# Redesigning a nanobody against Chlorobium acylphosphatase

The target was acylphosphatase from Chlorobium: MTRRVHLIVSGRVQSVGFRMFIDRAARELQLSGWVKNLTGGNVEVNAQGAAPMIDELIKRAETGPSKSQVTGISIRELEPDSSLSGFSVIF

The starting binder was a nanobody, numbered sequentially along its chain: QVQLQESGGGLVQAGGSLRLSCAVSGISVSDSRMYWYRQAPGKQRELVAIILTKGFTSYADSAKGRFTISRDNTKNTVYLQMDNLKPEDTAVYYCNAGVNLRAYWGQGTQVTVSS

Structure prediction before any mutation:
Amino acid sequence: MTRRVHLIVSGRVQSVGFRMFIDRAARELQLSGWVKNLTGGNVEVNAQGAAPMIDELIKRAETGPSKSQVTGISIRELEPDSSLSGFSVIF
Amino acid sequence: QVQLQESGGGLVQAGGSLRLSCAVSGISVSDSRMYWYRQAPGKQRELVAIILTKGFTSYADSAKGRFTISRDNTKNTVYLQMDNLKPEDTAVYYCNAGVNLRAYWGQGTQVTVSS
Repeated sequence: MTRRVHLIVSGRVQSVGFRMFIDRAARELQLSGWVKNLTGGNVEVNAQGAAPMIDELIKRAETGPSKSQVTGISIRELEPDSSLSGFSVIF
Repeated sequence: QVQLQESGGGLVQAGGSLRLSCAVSGISVSDSRMYWYRQAPGKQRELVAIILTKGFTSYADSAKGRFTISRDNTKNTVYLQMDNLKPEDTAVYYCNAGVNLRAYWGQGTQVTVSS
């Protein structure tokens, strides 16, 4: 089953390698989508792929890289989008 | 063996409240991402609420402000408190667990909200 999720990750999550951490995880889990920093300090993730791999990405996002401190995650489930291909870091 | 058993559904008048329970065996709710989904007749299953391993919670727009997900690690049980229920909340509600690259589903509990 394919899932697509939209995450907003809060905390000390910018300038700590969070986007590259998510990118590496997403590629390992064969997910498509993107990750970017938001104005205001949060990180936004849009990810699509097999349901167990999306669940694992969410687990990894809870922790983040060692220098991060996650204080909250907002999650929305979205309809699959067949136009998503590959995974990108947006700067 | 992993088992998820929902209970607490039933018939309630609009404006009322229900509390759903999901009793879990075979895995720990504290190590899992725990989800509530619902499916109304003729509609696609939709995510309602999530509680993550570290206790972060998130809600669908349709549930926000009215529903509360929680868990009791000592009873290995997840709850969905549903307040100010509306006829459009009528659905089968499913508990789901994500852990170790696997997903586990309960059988569902019917919630019917009459006007």

All structures and outcomes here were computed predictions, untested by experiment.

## 1. S28T/V99H/L101F

Binder S28, in CDR1, had no steady target contact. In CDR3, V99 grazed target D55 and L101 rested against target E56. Carrying these replacements, the binder was predicted to form a stronger interaction than the starting design, and it became the current lead.

T28 and H99 added no contacts, while F101 reached target M53 as well as E56. The larger ring plausibly covered more of this helix, although its contribution was not isolated.

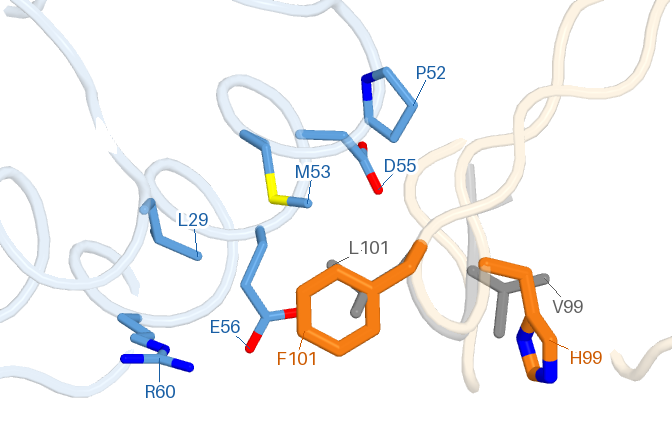
Binder L101F and V99H near target M53, D55 and E56, with old side chains gray, new ones orange and target residues blue. Each close-up shows one of several predicted models, with close polar atoms joined by dashes; the text follows the consensus of the predictions, so the two can differ.

## 2. R33Y/K54F/F56Y

Binder R33, in CDR1, formed a salt bridge with target D55 and lay against K59. In CDR2, K54 hydrogen-bonded to target E62 through the backbone, and F56 covered target E62, V70, T71 and G72. Relative to the current lead, this mutant was predicted to bind far worse.

No reliable binding arrangement emerged. Tyrosine could not reproduce the salt bridge, one possible cause among the three changes.

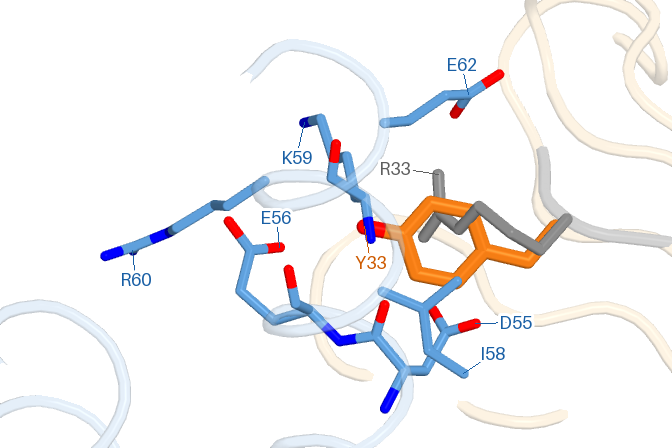
Binder R33Y near target D55 and K59, overlaid on the earlier design's pose.

## 3. L52I/K54G/F101L

Binder L52, in CDR2, nestled among target I58, E62, I73 and I75. Binder K54 leaned on target E62, and F101 on M53 and E56. Swapping in these replacements was predicted to leave a much weaker binder.

I52 lost target I58 and I75, G54 kept only the backbone bond, and L101 lost M53. Binder Y35 gained a hydrogen bond to target R3, while Y37 lost one to E77. Isoleucine branches nearer the backbone than leucine and may have fitted the hydrophobic patch poorly.

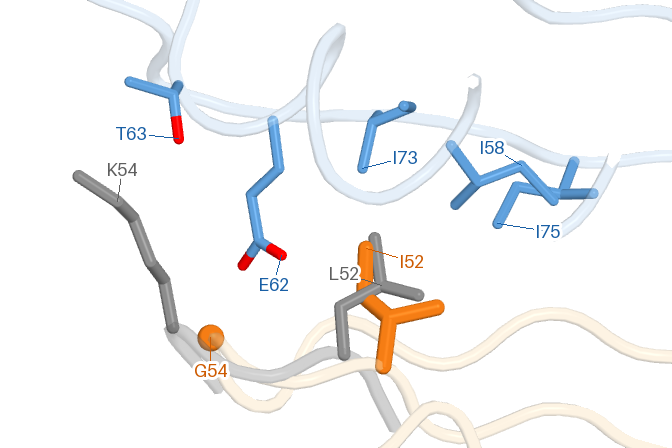
Binder L52I and K54G near target I58, E62, I73 and I75.

## 4. Y35G/G55Q/F101Y

Binder Y35, in CDR1, lay against target R3 and hydrogen-bonded to D55. Binder G55 skimmed target E62, and F101 covered M53 and E56. In this mutant, the modelled interaction was weakened.

G35 made no steady contact, and Q55 added nothing. Binder R33 left target K59 and approached the like-charged R3. Losing the Y35 side chain may have outweighed the gains, which included hydrogen bonds from binder Y101 to target R60 and from K54 to target T63.

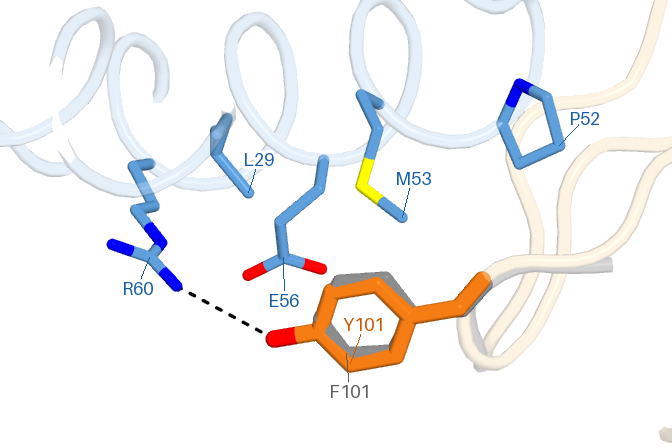
Binder F101Y near target M53, E56 and R60.

## 5. F56L/H99P/F101L

Binder F56 spanned target E62 and V70 to G72, H99 brushed D55, and F101 met M53 and E56. After these replacements, the binder was expected to show a large loss in affinity.

Its placement became uncertain. Both leucines offered less flat surface than the rings they replaced, and proline may have distorted CDR3.

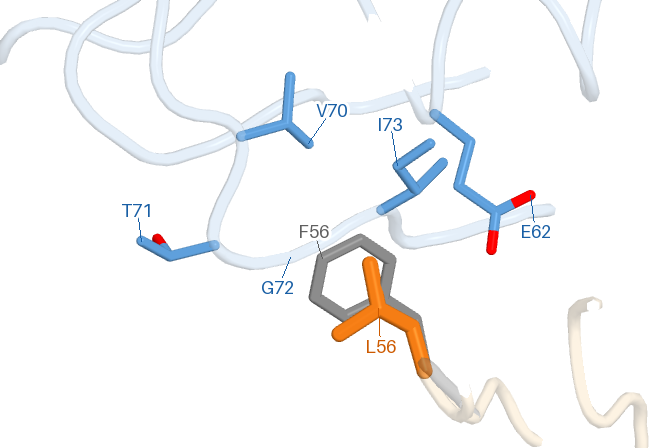
Binder F56L near target E62, V70, T71 and G72.

## 6. R33Q/K54Y/F56R

Binder R33 paired with target D55, while K54 and F56 both contacted target E62. The mutant was predicted to bind far less strongly than the current lead.

No dependable complex was modelled. Neutral glutamine gave up the charge pairing, and arginine may have been a poor substitute for a ring lying across the target's backbone.

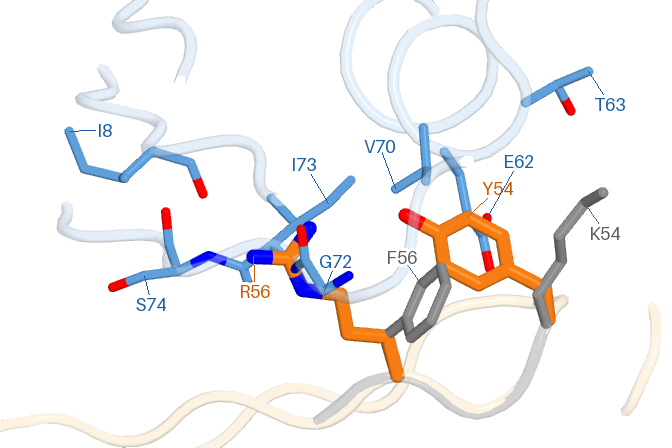
Binder F56R and K54Y near target E62, T63 and G72, overlaid on the earlier design's pose.

## 7. T53Y/G55N/G98Q

Binder T53, in CDR2, made a backbone hydrogen bond to target E62. Binder G55 and G98 only grazed target E62 and D55, respectively. Carrying these replacements, the binder formed a far weaker predicted interaction.

Its position could not be established. Every side chain grew, and replacing glycines may have restricted the loops, but the old contacts did not explain so large a loss.

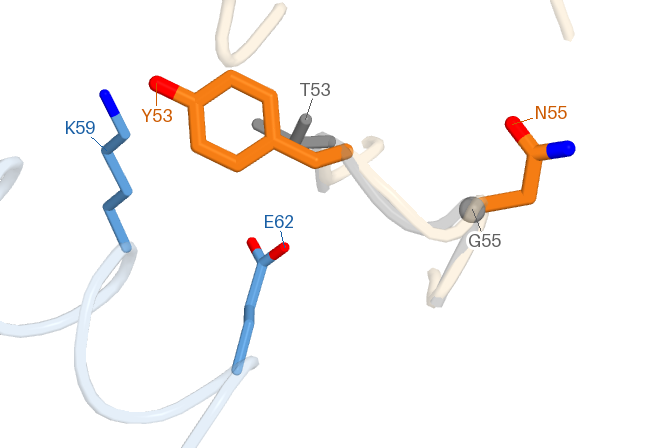
Binder T53Y and G55N near target K59 and E62.

## 8. Y35E/I50V/T53Y

Binder Y35 engaged target R3 and D55, I50 in CDR2 rested on target I75, and T53 bonded to target E62. Relative to the current lead, the mutant was expected to bind much worse.

E35 formed a salt bridge with target R3 but lost the D55 bond, and V50 hardly reached I75. Y53 kept its backbone bond and met target K59, while binder R33 left K59 and neared R3. The new salt bridge apparently could not compensate for these shifts.

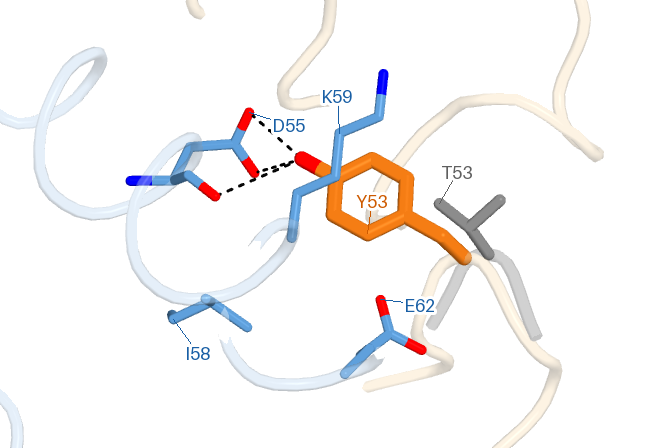
Binder T53Y near target K59 and E62.

## 9. R33D/L52R/F101N

Binder R33 paired with target D55, L52 sat among the target isoleucines, and F101 covered M53 and E56. Swapping in these residues left a far weaker binder in the prediction.

No trustworthy pose resulted. Aspartate probably faced repulsion from target D55, and arginine brought charge to a largely hydrophobic patch.

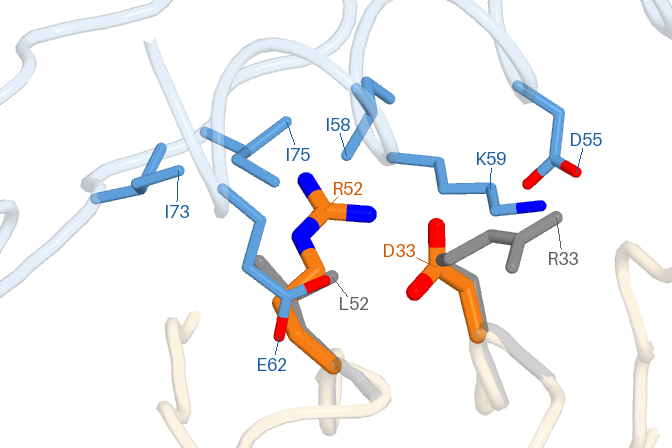
Binder L52R and R33D near target D55, I58, I73 and I75, overlaid on the earlier design's pose.

## 10. Y35F/F101G/R102V

Binder Y35 hydrogen-bonded to target D55. In CDR3, F101 lay on target M53 and E56, and R102 skimmed P52. In this mutant, the computed interaction was greatly weakened.

The binding geometry was unresolved. Removing the hydroxyl at 35 and the whole ring at 101 plausibly cost both hydrogen bonding and surface contact.

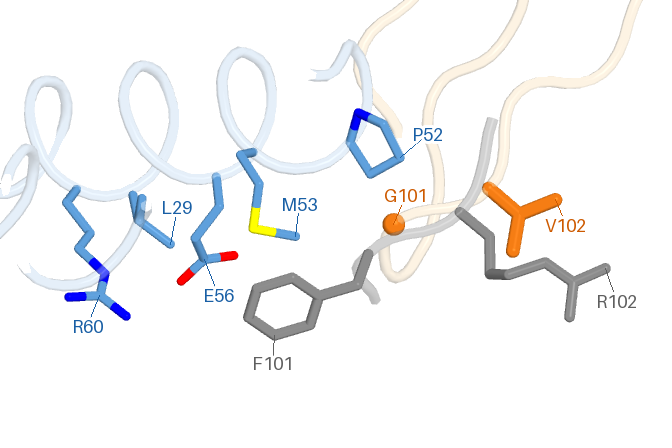
Binder F101G and R102V near target P52, M53 and E56.

## 11. Y35F/L52F/G98D

Binder Y35 contacted target R3 and D55, L52 fitted against I58, E62, I73 and I75, and G98 brushed D55. After these replacements, predicted affinity fell far below that of the current lead.

The binder found no convincing placement. F35 lacked the hydroxyl, F52 may have been too bulky, and D98 could have repelled target D55.

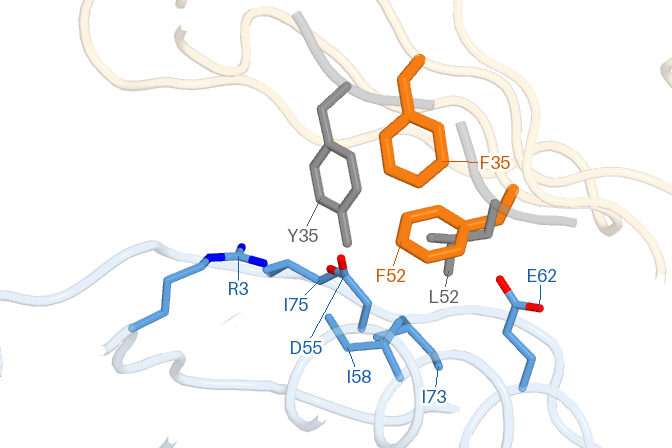
Binder L52F and Y35F near target R3, D55, I58 and I75.

## 12. L52Y/F56H/F101M

Binder L52 occupied the target's isoleucine patch, F56 covered V70 to G72, and F101 met M53 and E56. The mutant was predicted to bind much less strongly.

No pose was secure. Tyrosine and histidine may have introduced polar groups where nonpolar side chains had fitted well.

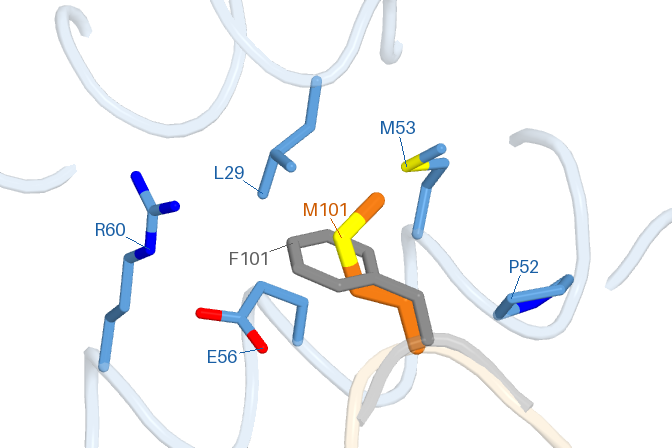
Binder F101M near target M53 and E56, overlaid on the earlier design's pose.

## 13. I50V/G98K/F101Y

Binder I50 rested on target I75, G98 grazed D55, and F101 covered M53 and E56. Carrying these replacements, the binder formed a stronger predicted interaction and became the current lead.

Y101 extended its contact to target P52. K98 lay against target D55 and R3, despite sharing the latter's charge, and V50 only skimmed I75. Binder Y35 switched its hydrogen bond from target D55 to R3, K54 gained one to target T63, and S58 lost side contact with target I75.

Broader CDR3 coverage may have helped. V50 and Y101 had each appeared in a mutant predicted to bind worse, so neither guaranteed a gain, and K98 was never tested alone.

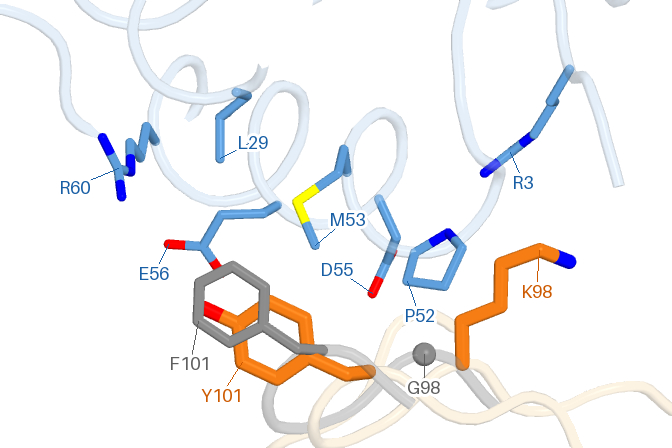
Binder F101Y and G98K near target R3, P52, M53, D55 and E56.

## 14. V50F/F56Y/Y101R

Binder V50 skimmed target I75, F56 covered E62 and V70 to I73, and Y101 spanned P52, M53 and E56. Relative to the new lead, this mutant was predicted to bind far worse.

Its placement was unreliable. F50 may have crowded the interface, and R101 gave up the ring. F56Y had also appeared in mutant 2, making it suspect without establishing its role.

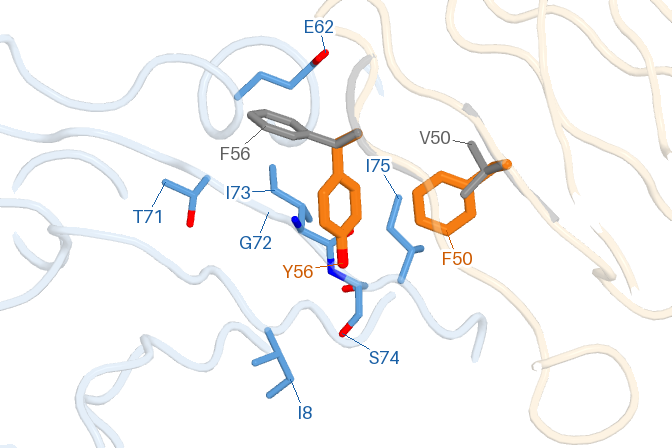
Binder F56Y and V50F near target E62, G72, I73 and I75, overlaid on the earlier design's pose.

## 15. F56W/H99R/Y101I

Binder F56 lay across target V70 to I73, H99 brushed D55, and Y101 covered P52, M53 and E56. Swapping in these replacements was expected to leave a much weaker binder.

No clear binding mode emerged. Tryptophan may have been too large at 56, and isoleucine too compact to replace the ring at 101.

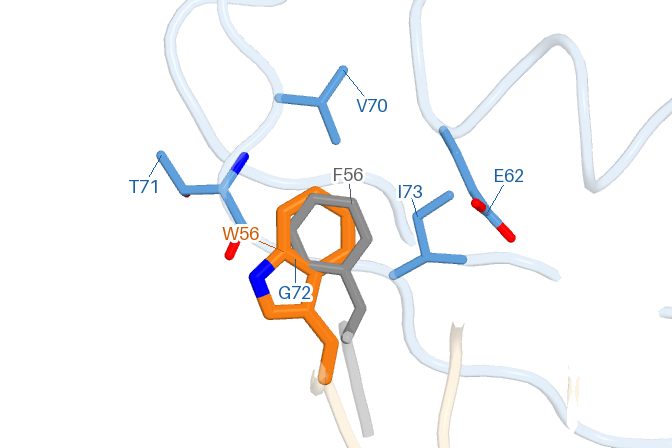
Binder F56W near target E62 and V70 to I73.

## 16. V50I/K98G/Y101L

Binder V50 grazed target I75, K98 lay against R3 and D55, and Y101 spanned P52, M53 and E56. In this mutant, which restored three starting residues, the predicted interaction was weakened.

I50 regained contact with target I75, but G98 hardly touched D55 and L101 kept only E56. Binder Y35 switched back to target D55, while T53 and K54 lost hydrogen bonds to target E62 and T63, respectively. Better contact at 50 apparently did not offset these losses.

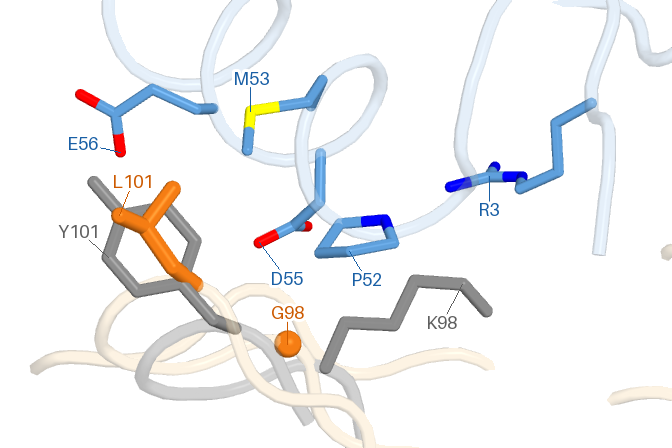
Binder Y101L and K98G near target R3, M53, D55 and E56.

## 17. V50I/H99V/Y101L

Binder V50 and H99 lightly touched target I75 and D55, respectively, while Y101 covered P52, M53 and E56. After these replacements, the binder showed a large predicted loss in affinity.

I50 again met target I75, but V99 had no steady contact and L101 kept only P52. Binder Y35 and Y37 lost their hydrogen bonds to target R3 and E77, and R33 shifted from target K59 toward D55. The larger drop than in mutant 16 hinted that H99 mattered despite its slight contact, although position 98 also differed.

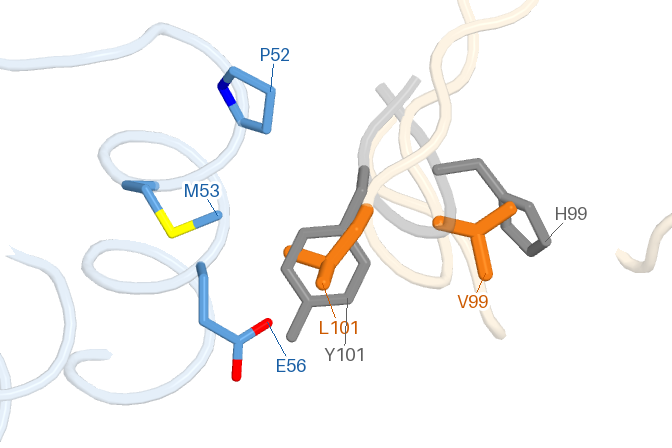
Binder Y101L and H99V near target P52, M53 and E56.

## 18. L52R/T53I/K98R

Binder L52 sat among the target isoleucines, T53 hydrogen-bonded to E62 through both backbone and side chain, and K98 met R3 and D55. The mutant was predicted to bind far less strongly.

No credible pose was obtained. Arginine at 52 again seemed ill suited to the hydrophobic patch, and I53 lacked threonine's hydroxyl.

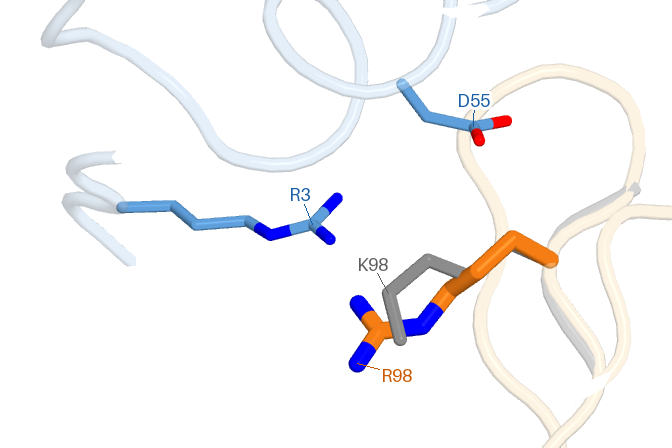
Binder K98R near target R3 and D55, overlaid on the earlier design's pose.

## 19. L52H/T53R/S58W

Binder L52 contacted target I58, E62, I73 and I75, and T53 bonded to E62. Binder S58, also in CDR2, touched target S74 and hydrogen-bonded to the backbone of I75. Carrying these replacements, the binder formed a far weaker modelled interaction.

The complex was poorly defined. Histidine added polarity at 52, and tryptophan probably could not reproduce serine's close bond to the target strand.

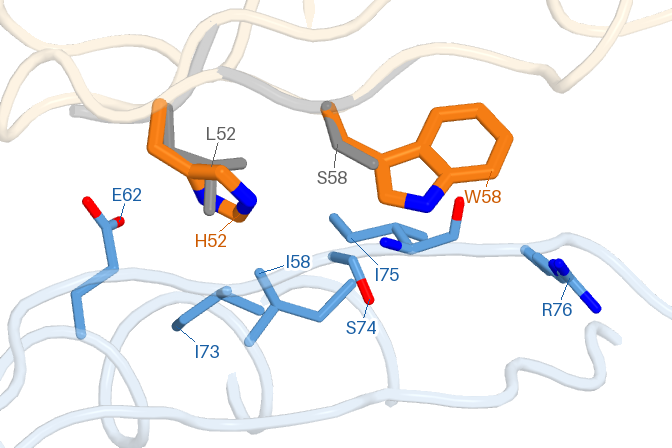
Binder L52H and S58W near target I58, I73, S74 and I75, overlaid on the earlier design's pose.

## What the predictions favored

Mutant 13 was the best design, carrying S28T/I50V/G98K/V99H/L101Y relative to the start. It was predicted to bind far better than the starting nanobody, with a confidently modelled interface.

Its sequence was: QVQLQESGGGLVQAGGSLRLSCAVSGITVSDSRMYWYRQAPGKQRELVAVILTKGFTSYADSAKGRFTISRDNTKNTVYLQMDNLKPEDTAVYYCNAKHNYRAYWGQGTQVTVSS

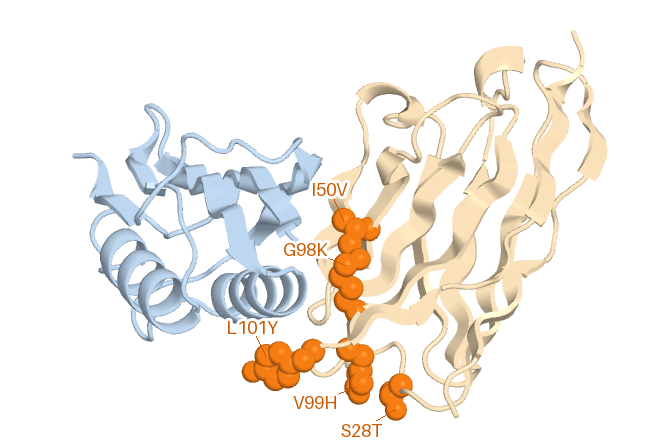
The final complex, with the target pale blue, the binder pale orange and side chains differing from the start as orange spheres.

Because replacements came in groups, preferences at single positions remained inferences. The predictions favored keeping the CDR2 core: leucine at 52 against target I58, I73 and I75, phenylalanine at 56 across target V70 to I73, T53 and K54 bonded to target E62, and a small hydroxyl side chain at 58 for the target's I75 backbone.

Around that core, they favored positive R33 paired with target D55 and tyrosine at 35 bonding to target R3. Framework residues Y37 and L47 against target E77, and D61 paired with target R76, also contributed contacts but were never varied. In CDR3, the favored combination was lysine at 98, histidine at 99 and an aromatic ring at 101 over target P52, M53 and E56.

The predictions argued against charge, bulk or altered branching at binder position 52, substitutes for F56 or Y35, loss of the positive charge at 33, acidic groups facing target D55, and nonaromatic side chains at 101.